Target, an AcrIC5-like domain-containing protein (possibly a single domain of it): MKRFNEEFEINQDLMDTIASYMDDDKREHVHFELAPCTCEEFIRRYLELDPDFEDLLYQEFGIEV

Starting binder, a 120-residue nanobody: QVQLQESGGGLVQAGGSLRLSCAASGSSVSDNLLGWYRQAPGKQRELVAAIRRSGNPIYANSVKGRFTISRDNAANTVYLQMNSLKPEDTAVYYCNVIVIKGLGDADNYWGQGTQVTVSS

Modelled complex:
Amino acid sequence: MKRFNEEFEINQDLMDTIASYMDDDKREHVHFELAPCTCEEFIRRYLELDPDFEDLLYQEFGIEV
Amino acid sequence: QVQLQESGGGLVQAGGSLRLSCAASGSSVSDNLLGWYRQAPGKQRELVAAIRRSGNPIYANSVKGRFTISRDNAANTVYLQMNSLKPEDTAVYYCNVIVIKGLGDADNYWGQGTQVTVSS
């Protein structure tokens, strides 16, 4: 079980893959709202707009928020 | 690398209209996120309107129905049409381009700002 940590900031391929599963409109909304920010800050805010994505993170990537 | 030039600000009476323009160079407006922010004296900068790469807009609640964001890809320019202006719309308006590099990783580019003053 993986948690949010600095590994996400380093592993760009993982981050790009996770981004590809996100809703485009919501992902861009978070960019307008927060960027620049850390990947952890981004994903936590995104989950507020798309709570079901938390289950996808666990099921597809083994990541627990 | 990205340069932004705002124009169209000025003094207008309440109920009037203005159209702001933001000409971009060094990056295409259709490939990036563009928005208009404003900052009144003593207040924090706030998002007014933004346009997603799809063209789907975002508006602050205070301007919905009065302001319209649009872009002209051929002219590489973004516009803010401001109708039914109120004194509380008085602020410096800034054009912003967000060049996305990853989740949360972005370069923000800002114009110099254009003053909008709405008199009663």
């Amino acid at each position: 079980m993986k948690r949010f940590n600095e590994e996400f900031e380093i592993n760009q391929d993982l981050m790009d893959t996770i981004a590809s599963y996100m809703d485009d409109d919501k992902r861009e909304h978070v960019h307008f709202e927060l960027a620049p920010c850390t990947c952890e800050e981004f994903i936590r805010r995104y989950l507020e707009l798309d709570p079901d994505f938390e289950d996808l993170l666990y099921q597809e990537f083994g990541i627990e928020v | 690398q990205v340069q932004l030039q705002e124009s169209g600000g000025g003094l207008v009476q309440a109920g009037g209209s203005l159209r702001l323009s933001c000409a971009a160079s060094g990056s295409s407006v259709s490939d990036n996120l563009l928005g208009w922010y404003r900052q009144a004296p003593g207040k924090q900068r706030e998002l007014v309107a933004a346009i997603r790469r799809s063209g789907n807009p975002i508006y602050a609640n205070s301007v919905k129905g009065r302001f319209t964001i649009s872009r002209d890809n051929a002219a590489n320019t973004v516009y803010l049409q401001m109708n039914s202006l109120k004194p509380e719309d008085t602020a410096v308006y800034y054009c912003n381009v967000i060049v996305i590099k990853g989740l949360g990783d972005a370069d923000n580019y800002w114009g110099q700002g254009t003053q909008v003053t709405v008199s009663s």

The site is mostly helical. Target residues D25, E28, H29, H31 and F32 form a stretch that runs from acidic to aromatic, followed by a loop from A35 to T38. Nearby is a hydrophobic patch that includes the target's A19, M22, F42 and I43. Residues are numbered sequentially along each chain, without an antibody numbering scheme. Every structure and binding effect here is computed, and none has been measured in a lab.

In the starting design, binder residues L33, A50, I58 and I98 gather around target F32, while the framework's Y37 hydrogen-bonds to its backbone. The nanobody's second binding loop, CDR2, meets target D25 and E28 with R52, R53 and N56. CDR3 runs past target H31 and sets its L103 against the hydrophobic patch. Each new design is made from the best one so far, the incumbent, and compared with it.

The first design combines G102F and L103D in CDR3, and it is predicted to bind worse. In the incumbent, the backbone of G102 hydrogen-bonds to target H31, and L103 rests against target A19, M22, R27, F42 and I43. The variant has no reliable modelled pose. Putting a charged aspartate on a largely oily surface is a likely cost, but replacing a flexible glycine with phenylalanine could also matter.

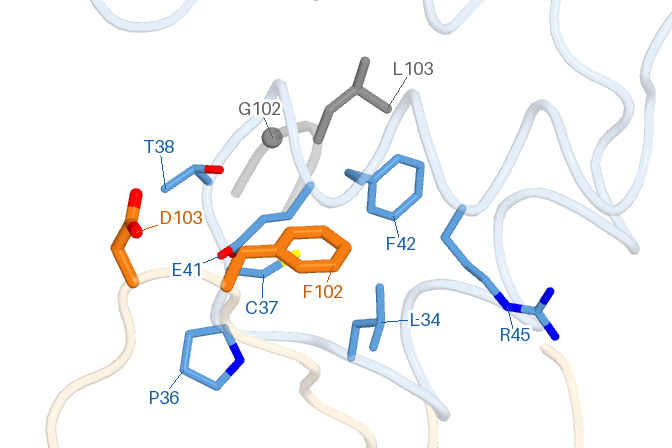
G102F and L103D on the incumbent's pose near target P36, C37, T38 and F42, with old side chains in gray, new ones in orange and target residues in blue. Here and below, any dashes link polar atoms that lie close in one sampled model; only those that persist from model to model count as bonds in the text.

Pairing L33Q in CDR1 with S54N in CDR2 also has a negative predicted effect. L33 lies against target E28 and F32, whereas S54 only grazes target D25. The new side chains cannot be placed with confidence. The leucine has more contact to lose, though this pair alone cannot show which edit is responsible.

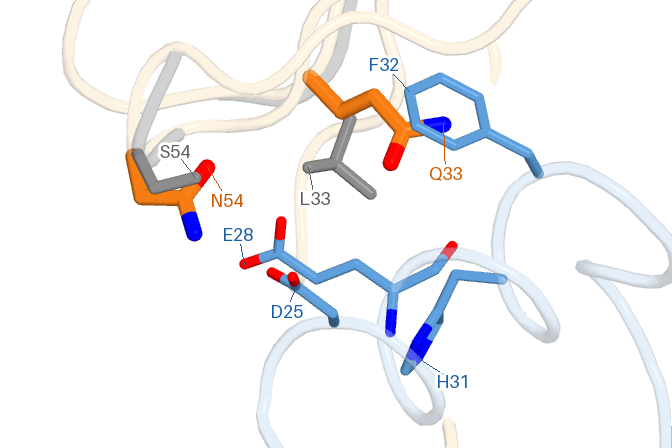
L33Q and S54N, overlaid on the incumbent's pose beside target D25, E28, H31 and F32.

With I98L in CDR3, the nanobody is expected to be a stronger binder. Isoleucine packs against target F32, and leucine keeps that contact while also reaching target H31 and A35. Farther along the loop, the backbone of binder G104 gains a hydrogen bond to H31. The two side chains are the same size, so the benefit probably comes from shape: leucine branches one carbon farther from the backbone. This design becomes the incumbent.

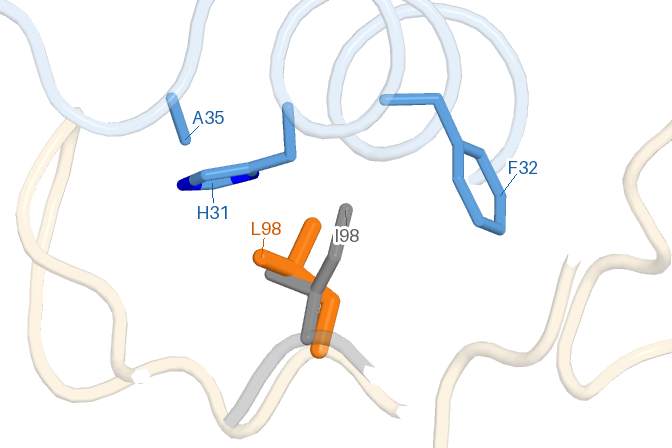
I98L with target H31, F32 and A35.

G35L, in CDR1, is predicted to be strongly deleterious. The glycine sits just within reach of target F32, and the leucine version yields no trustworthy complex. A faint contact can look like a gap to fill, but the absence of a side chain here may be what leaves room for the target's ring and the binder residues around it.

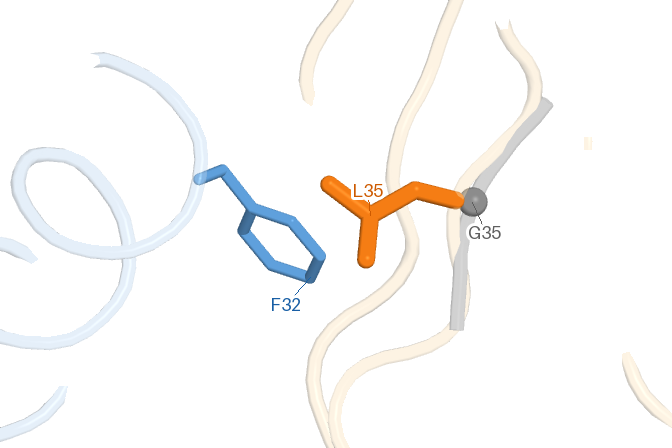
G35L, placed on the incumbent's pose next to target F32.

Back in CDR3, G102R is inferior by the score. The arginine forms a salt bridge with target D16, but the position no longer makes its backbone hydrogen bond to target H31. Glycine can adopt backbone angles that other residues find costly, and the loop may need that freedom here. A new charge pair does not guarantee a net gain.

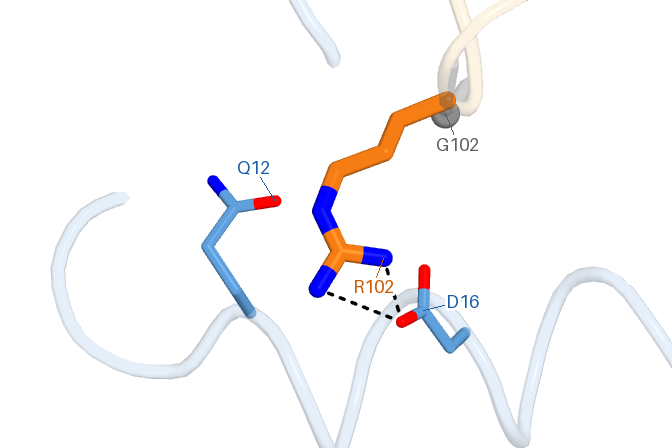
G102R with target Q12 and D16.

The L33D design is predicted to bind far worse. It removes the leucine that packs against target E28 and F32, and no dependable pose emerges to show what replaces those contacts. Aspartate looks doubly unsuitable, since it offers little nonpolar surface to the ring and would bring a negative charge close to the glutamate.

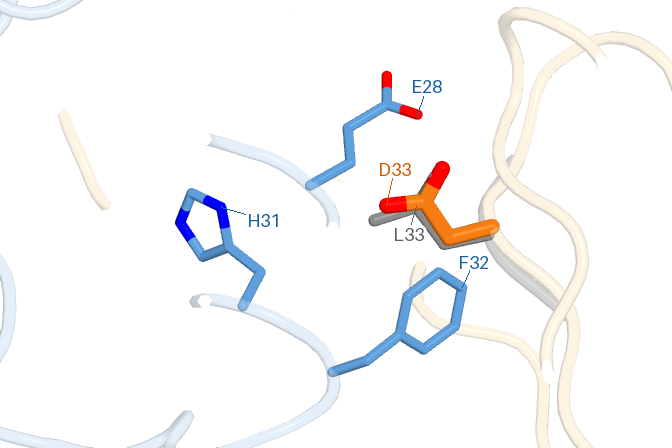
L33D on the incumbent's pose, alongside target E28, H31 and F32.

N108W, in CDR3, is predicted to be neutral. In the incumbent, the asparagine only brushes target A35 and P36. Tryptophan extends toward target H31 and F32 as well, but all its contacts remain slight, so its large ring apparently finds nowhere to settle. Binder R52 gains a hydrogen bond to target H29 without a clear overall benefit, and the edit is not kept.

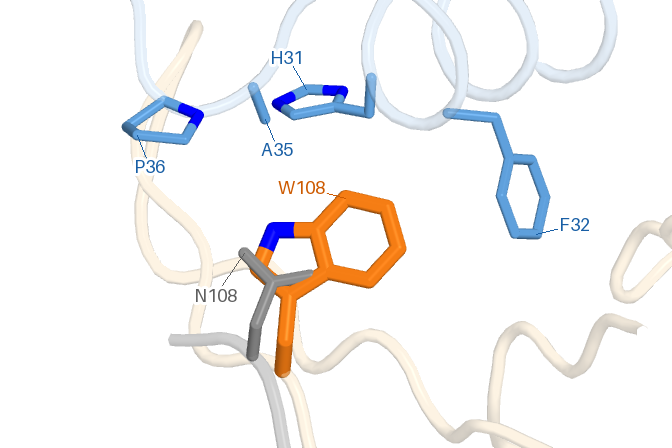
N108W with target H31, F32, A35 and P36.

Next comes L33Q on its own, which is expected to make a much weaker binder. The leucine's packing against target E28 and F32 gives way to an uncertain pose, and this time S54N cannot share the blame. Neutral glutamine and charged aspartate both fare badly, which points to the loss of hydrophobic packing as the common cause.

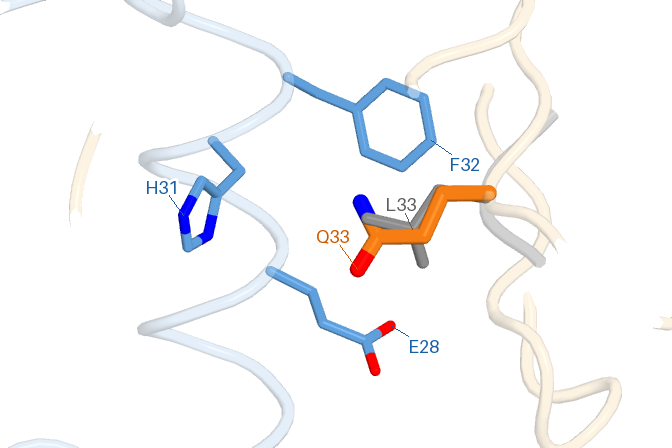
L33Q with target E28, H31 and F32.

Together, I58L in CDR2 and A106V in CDR3 are predicted to be beneficial. L58 covers target H29 and F32, as the isoleucine does. At position 106, alanine's glancing contact with target A35 and P36 becomes real packing by valine, which also reaches target H31. The binder's framework residue L47 now joins the group around F32. Both edits plausibly improve the nonpolar fit, but their contributions cannot be separated. They are carried forward with I98L in the new incumbent.

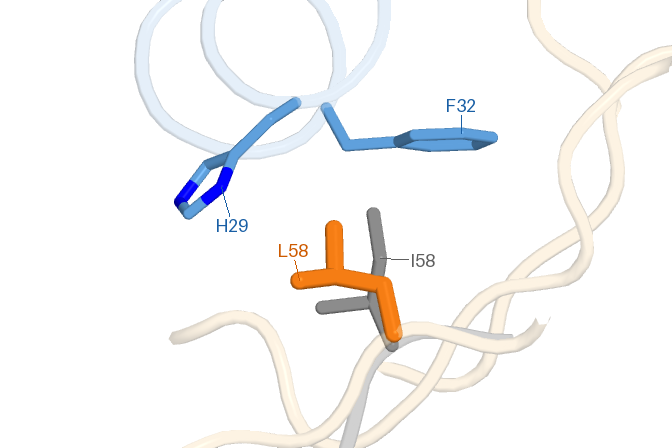
I58L with target H29 and F32.

For N108F, the predicted effect is strongly negative. The asparagine makes only light contact with target A35 and P36, and the phenylalanine variant cannot be positioned reliably. Size alone is a poor explanation, given that the larger tryptophan is neutral in the earlier background. The nearby binder residue V106 is new since then, but the contacts do not explain the difference.

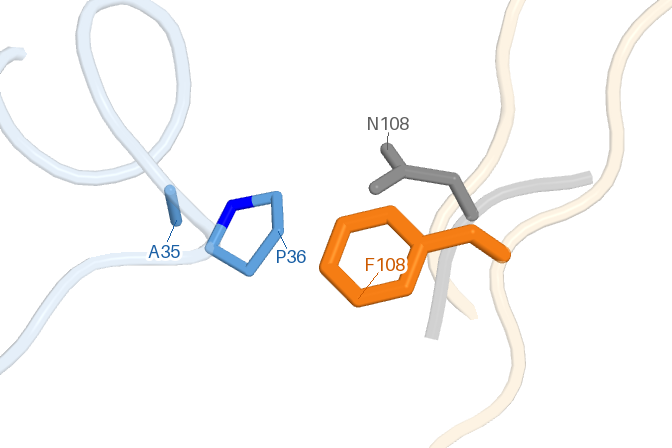
N108F, overlaid on the incumbent's pose near target A35 and P36.

I100S leaves the design far inferior by the score. This CDR3 isoleucine leans on target H31, and with serine there is no convincing bound arrangement. Histidine is polar, but its flat ring also makes a good packing surface, which a small hydroxyl-bearing side chain probably cannot cover.

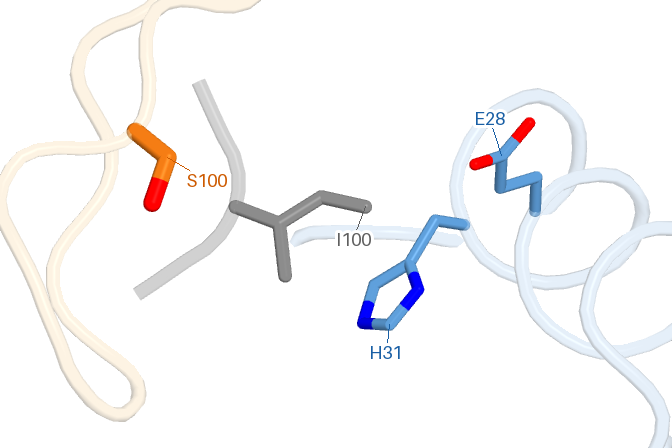
I100S on the incumbent's pose, with target E28 and H31.

Trimming CDR2 with L58A is predicted to make binding much worse. Leucine spans target H29 and F32, while the alanine design has no well-defined pose. A lone methyl group is presumably too short to reach them, leaving one side of the cluster around F32 open.

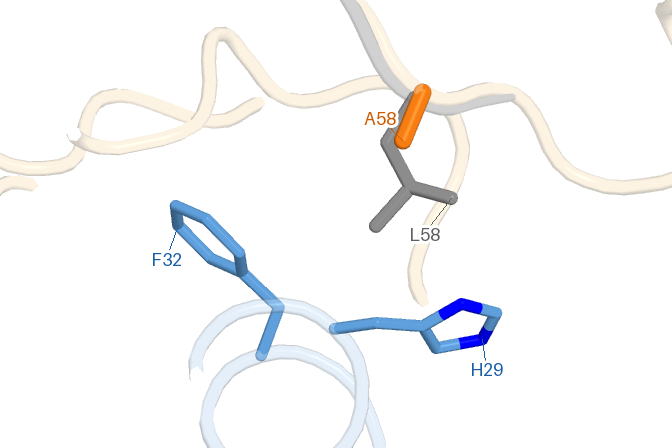
L58A, placed on the incumbent's pose beside target H29 and F32.

The I100V design is predicted to bind about as well as the incumbent. Valine still packs against target H31, although binder V106 loses its own contact with that residue. Set beside the serine result, this suggests that position 100 can spare a carbon as long as it stays hydrophobic. The incumbent keeps its isoleucine.

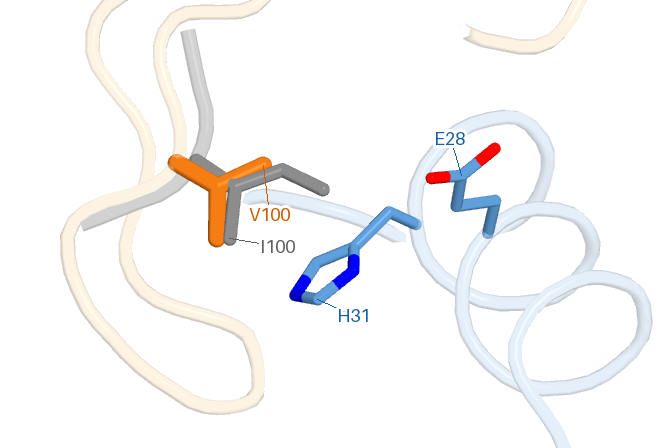
I100V with target E28 and H31.

G104A adds a methyl group to CDR3, and the predicted effect is positive. The backbone hydrogen bond to the backbone of target C37 survives, and the new side chain nestles against target C37, C39 and F42. Contacts shift around it: the backbone of binder L103 takes over hydrogen bonding to target H31 from positions 102 and 104. L103 also trades packing on target R27 for C39, and binder V106 loses its contact with H31. The methyl seems to fill a small hydrophobic space and reseat the loop. G104A joins the incumbent.

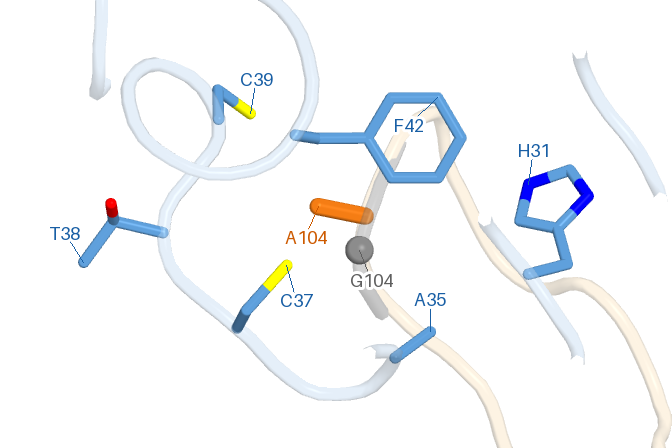
G104A with target H31, A35, C37, T38, C39 and F42.

Tried again in this background, I100V is still predicted to be neutral. Either side chain rests on target H31, so the changes along CDR3 do not appear to make isoleucine's extra carbon any more important. The incumbent is unchanged.

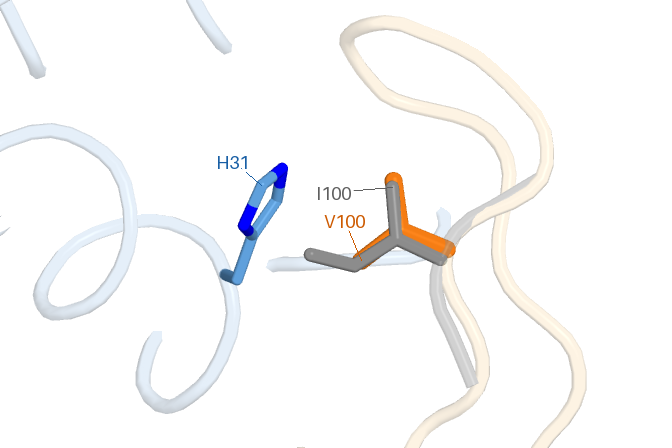
I100V next to target H31.

Combining N56T with I100V gives a design that is about level by the score. Valine again preserves the packing on target H31. In CDR2, the asparagine's hydrogen bond to target D25 is replaced by a marginal contact from threonine. That bond may be worth little because water can satisfy the same groups. Neither edit is adopted.

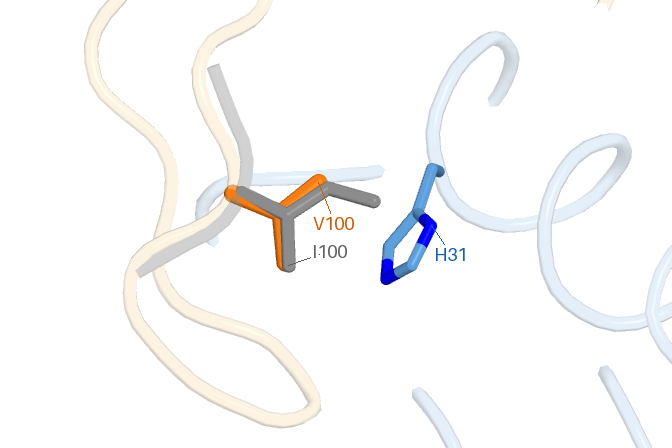
I100V, one edit of the pair, with target H31.

N108P has no appreciable predicted effect. The asparagine skims target A35 and P36, and proline makes no lasting contact with the target at all. Position 108 therefore seems to contribute little directly, which leaves the phenylalanine result unexplained. The asparagine stays.

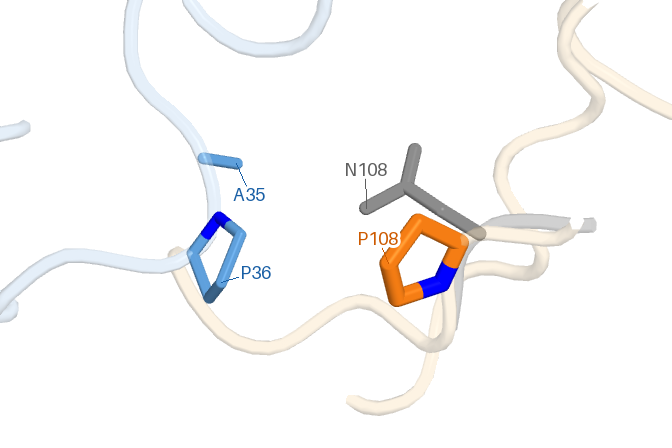
N108P with target A35 and P36.

With L58T, the design is expected to be a weaker binder. Leucine's packing against target H29 and F32 disappears, and threonine makes no consistent contact in its place. Binder Y37 also loses its hydrogen bond to the backbone of F32. As with alanine, the likely problem is too little nonpolar reach, and here the disturbance extends to another part of the interface.

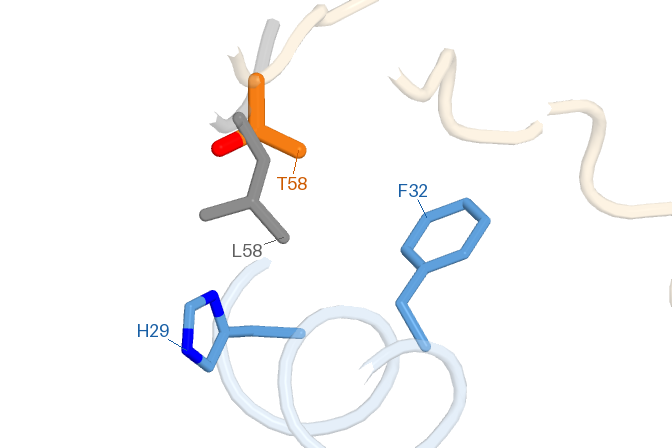
L58T with target H29 and F32.

R52G, in CDR2, is predicted to be deleterious. The arginine hydrogen-bonds to the backbone of target D25 and lies along D25 and E28, whereas glycine retains only a faint touch on E28. Losing those contacts probably accounts for the decline, perhaps along with the loss of a positive charge beside an acidic surface.

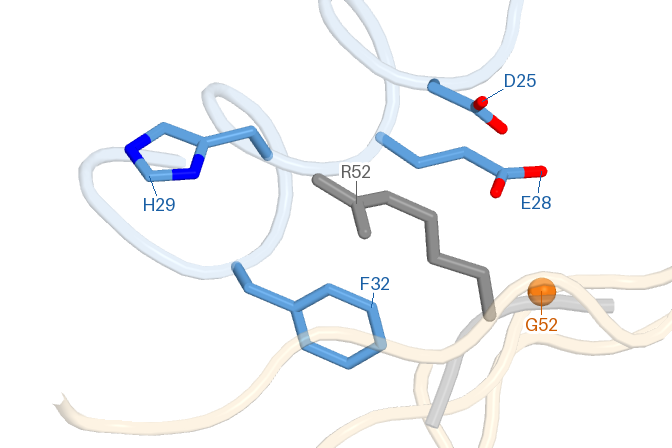
R52G with target D25, E28, H29 and F32.

The best design overall carries I58L, I98L, G104A and A106V. It is predicted to bind far better than the starting nanobody, and its interface is modelled with confidence.

Final sequence: QVQLQESGGGLVQAGGSLRLSCAASGSSVSDNLLGWYRQAPGKQRELVAAIRRSGNPLYANSVKGRFTISRDNAANTVYLQMNSLKPEDTAVYYCNVLVIKGLADVDNYWGQGTQVTVSS

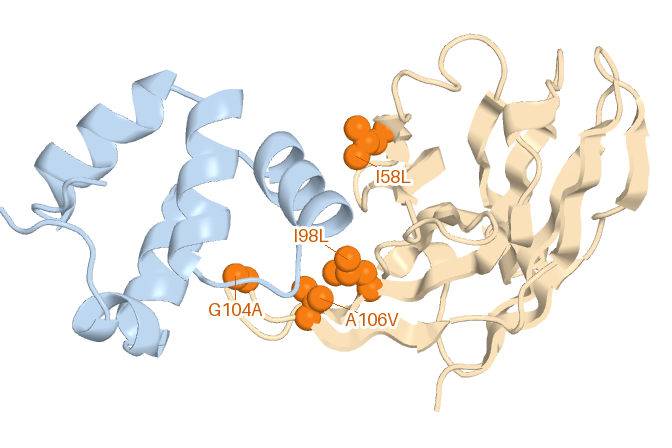
The whole final complex, with the target in pale blue, the binder in pale orange and the side chains that differ from the start as orange spheres.

Against this target, the predictions favor a close hydrophobic fit around F32 and its neighbors H29 and H31. Binder residues L33, L47, A50, L58 and L98 surround the phenylalanine, and Y37 holds its backbone. Leucine is the best residue tried at binder positions 33 and 98, position 58 calls for the reach of leucine or isoleucine, and position 100 accepts isoleucine or valine against target H31.

They also favor a CDR3 that lays nonpolar side chains along the adjoining surface: L103 in the hydrophobic patch, a small alanine at 104 against target C37, C39 and F42, and valine at 106 on target A35 and P36, though that valine is supported only in combination with I58L. On the acidic side, binder R52 is worth keeping against target D25 and E28, while the hydrogen bond from binder N56 appears dispensable.

The edits to avoid, according to the predictions, are polar or charged replacements for binder L33, short side chains at 58, serine at 100, and bulk in place of G35 or G102. Aspartate at 103 is suspect, although it is only tried in a pair, and position 108 offers no gain from the residues tried and a large loss with phenylalanine. All the predicted gains come from modest changes in the size or shape of nonpolar side chains at positions already next to the target.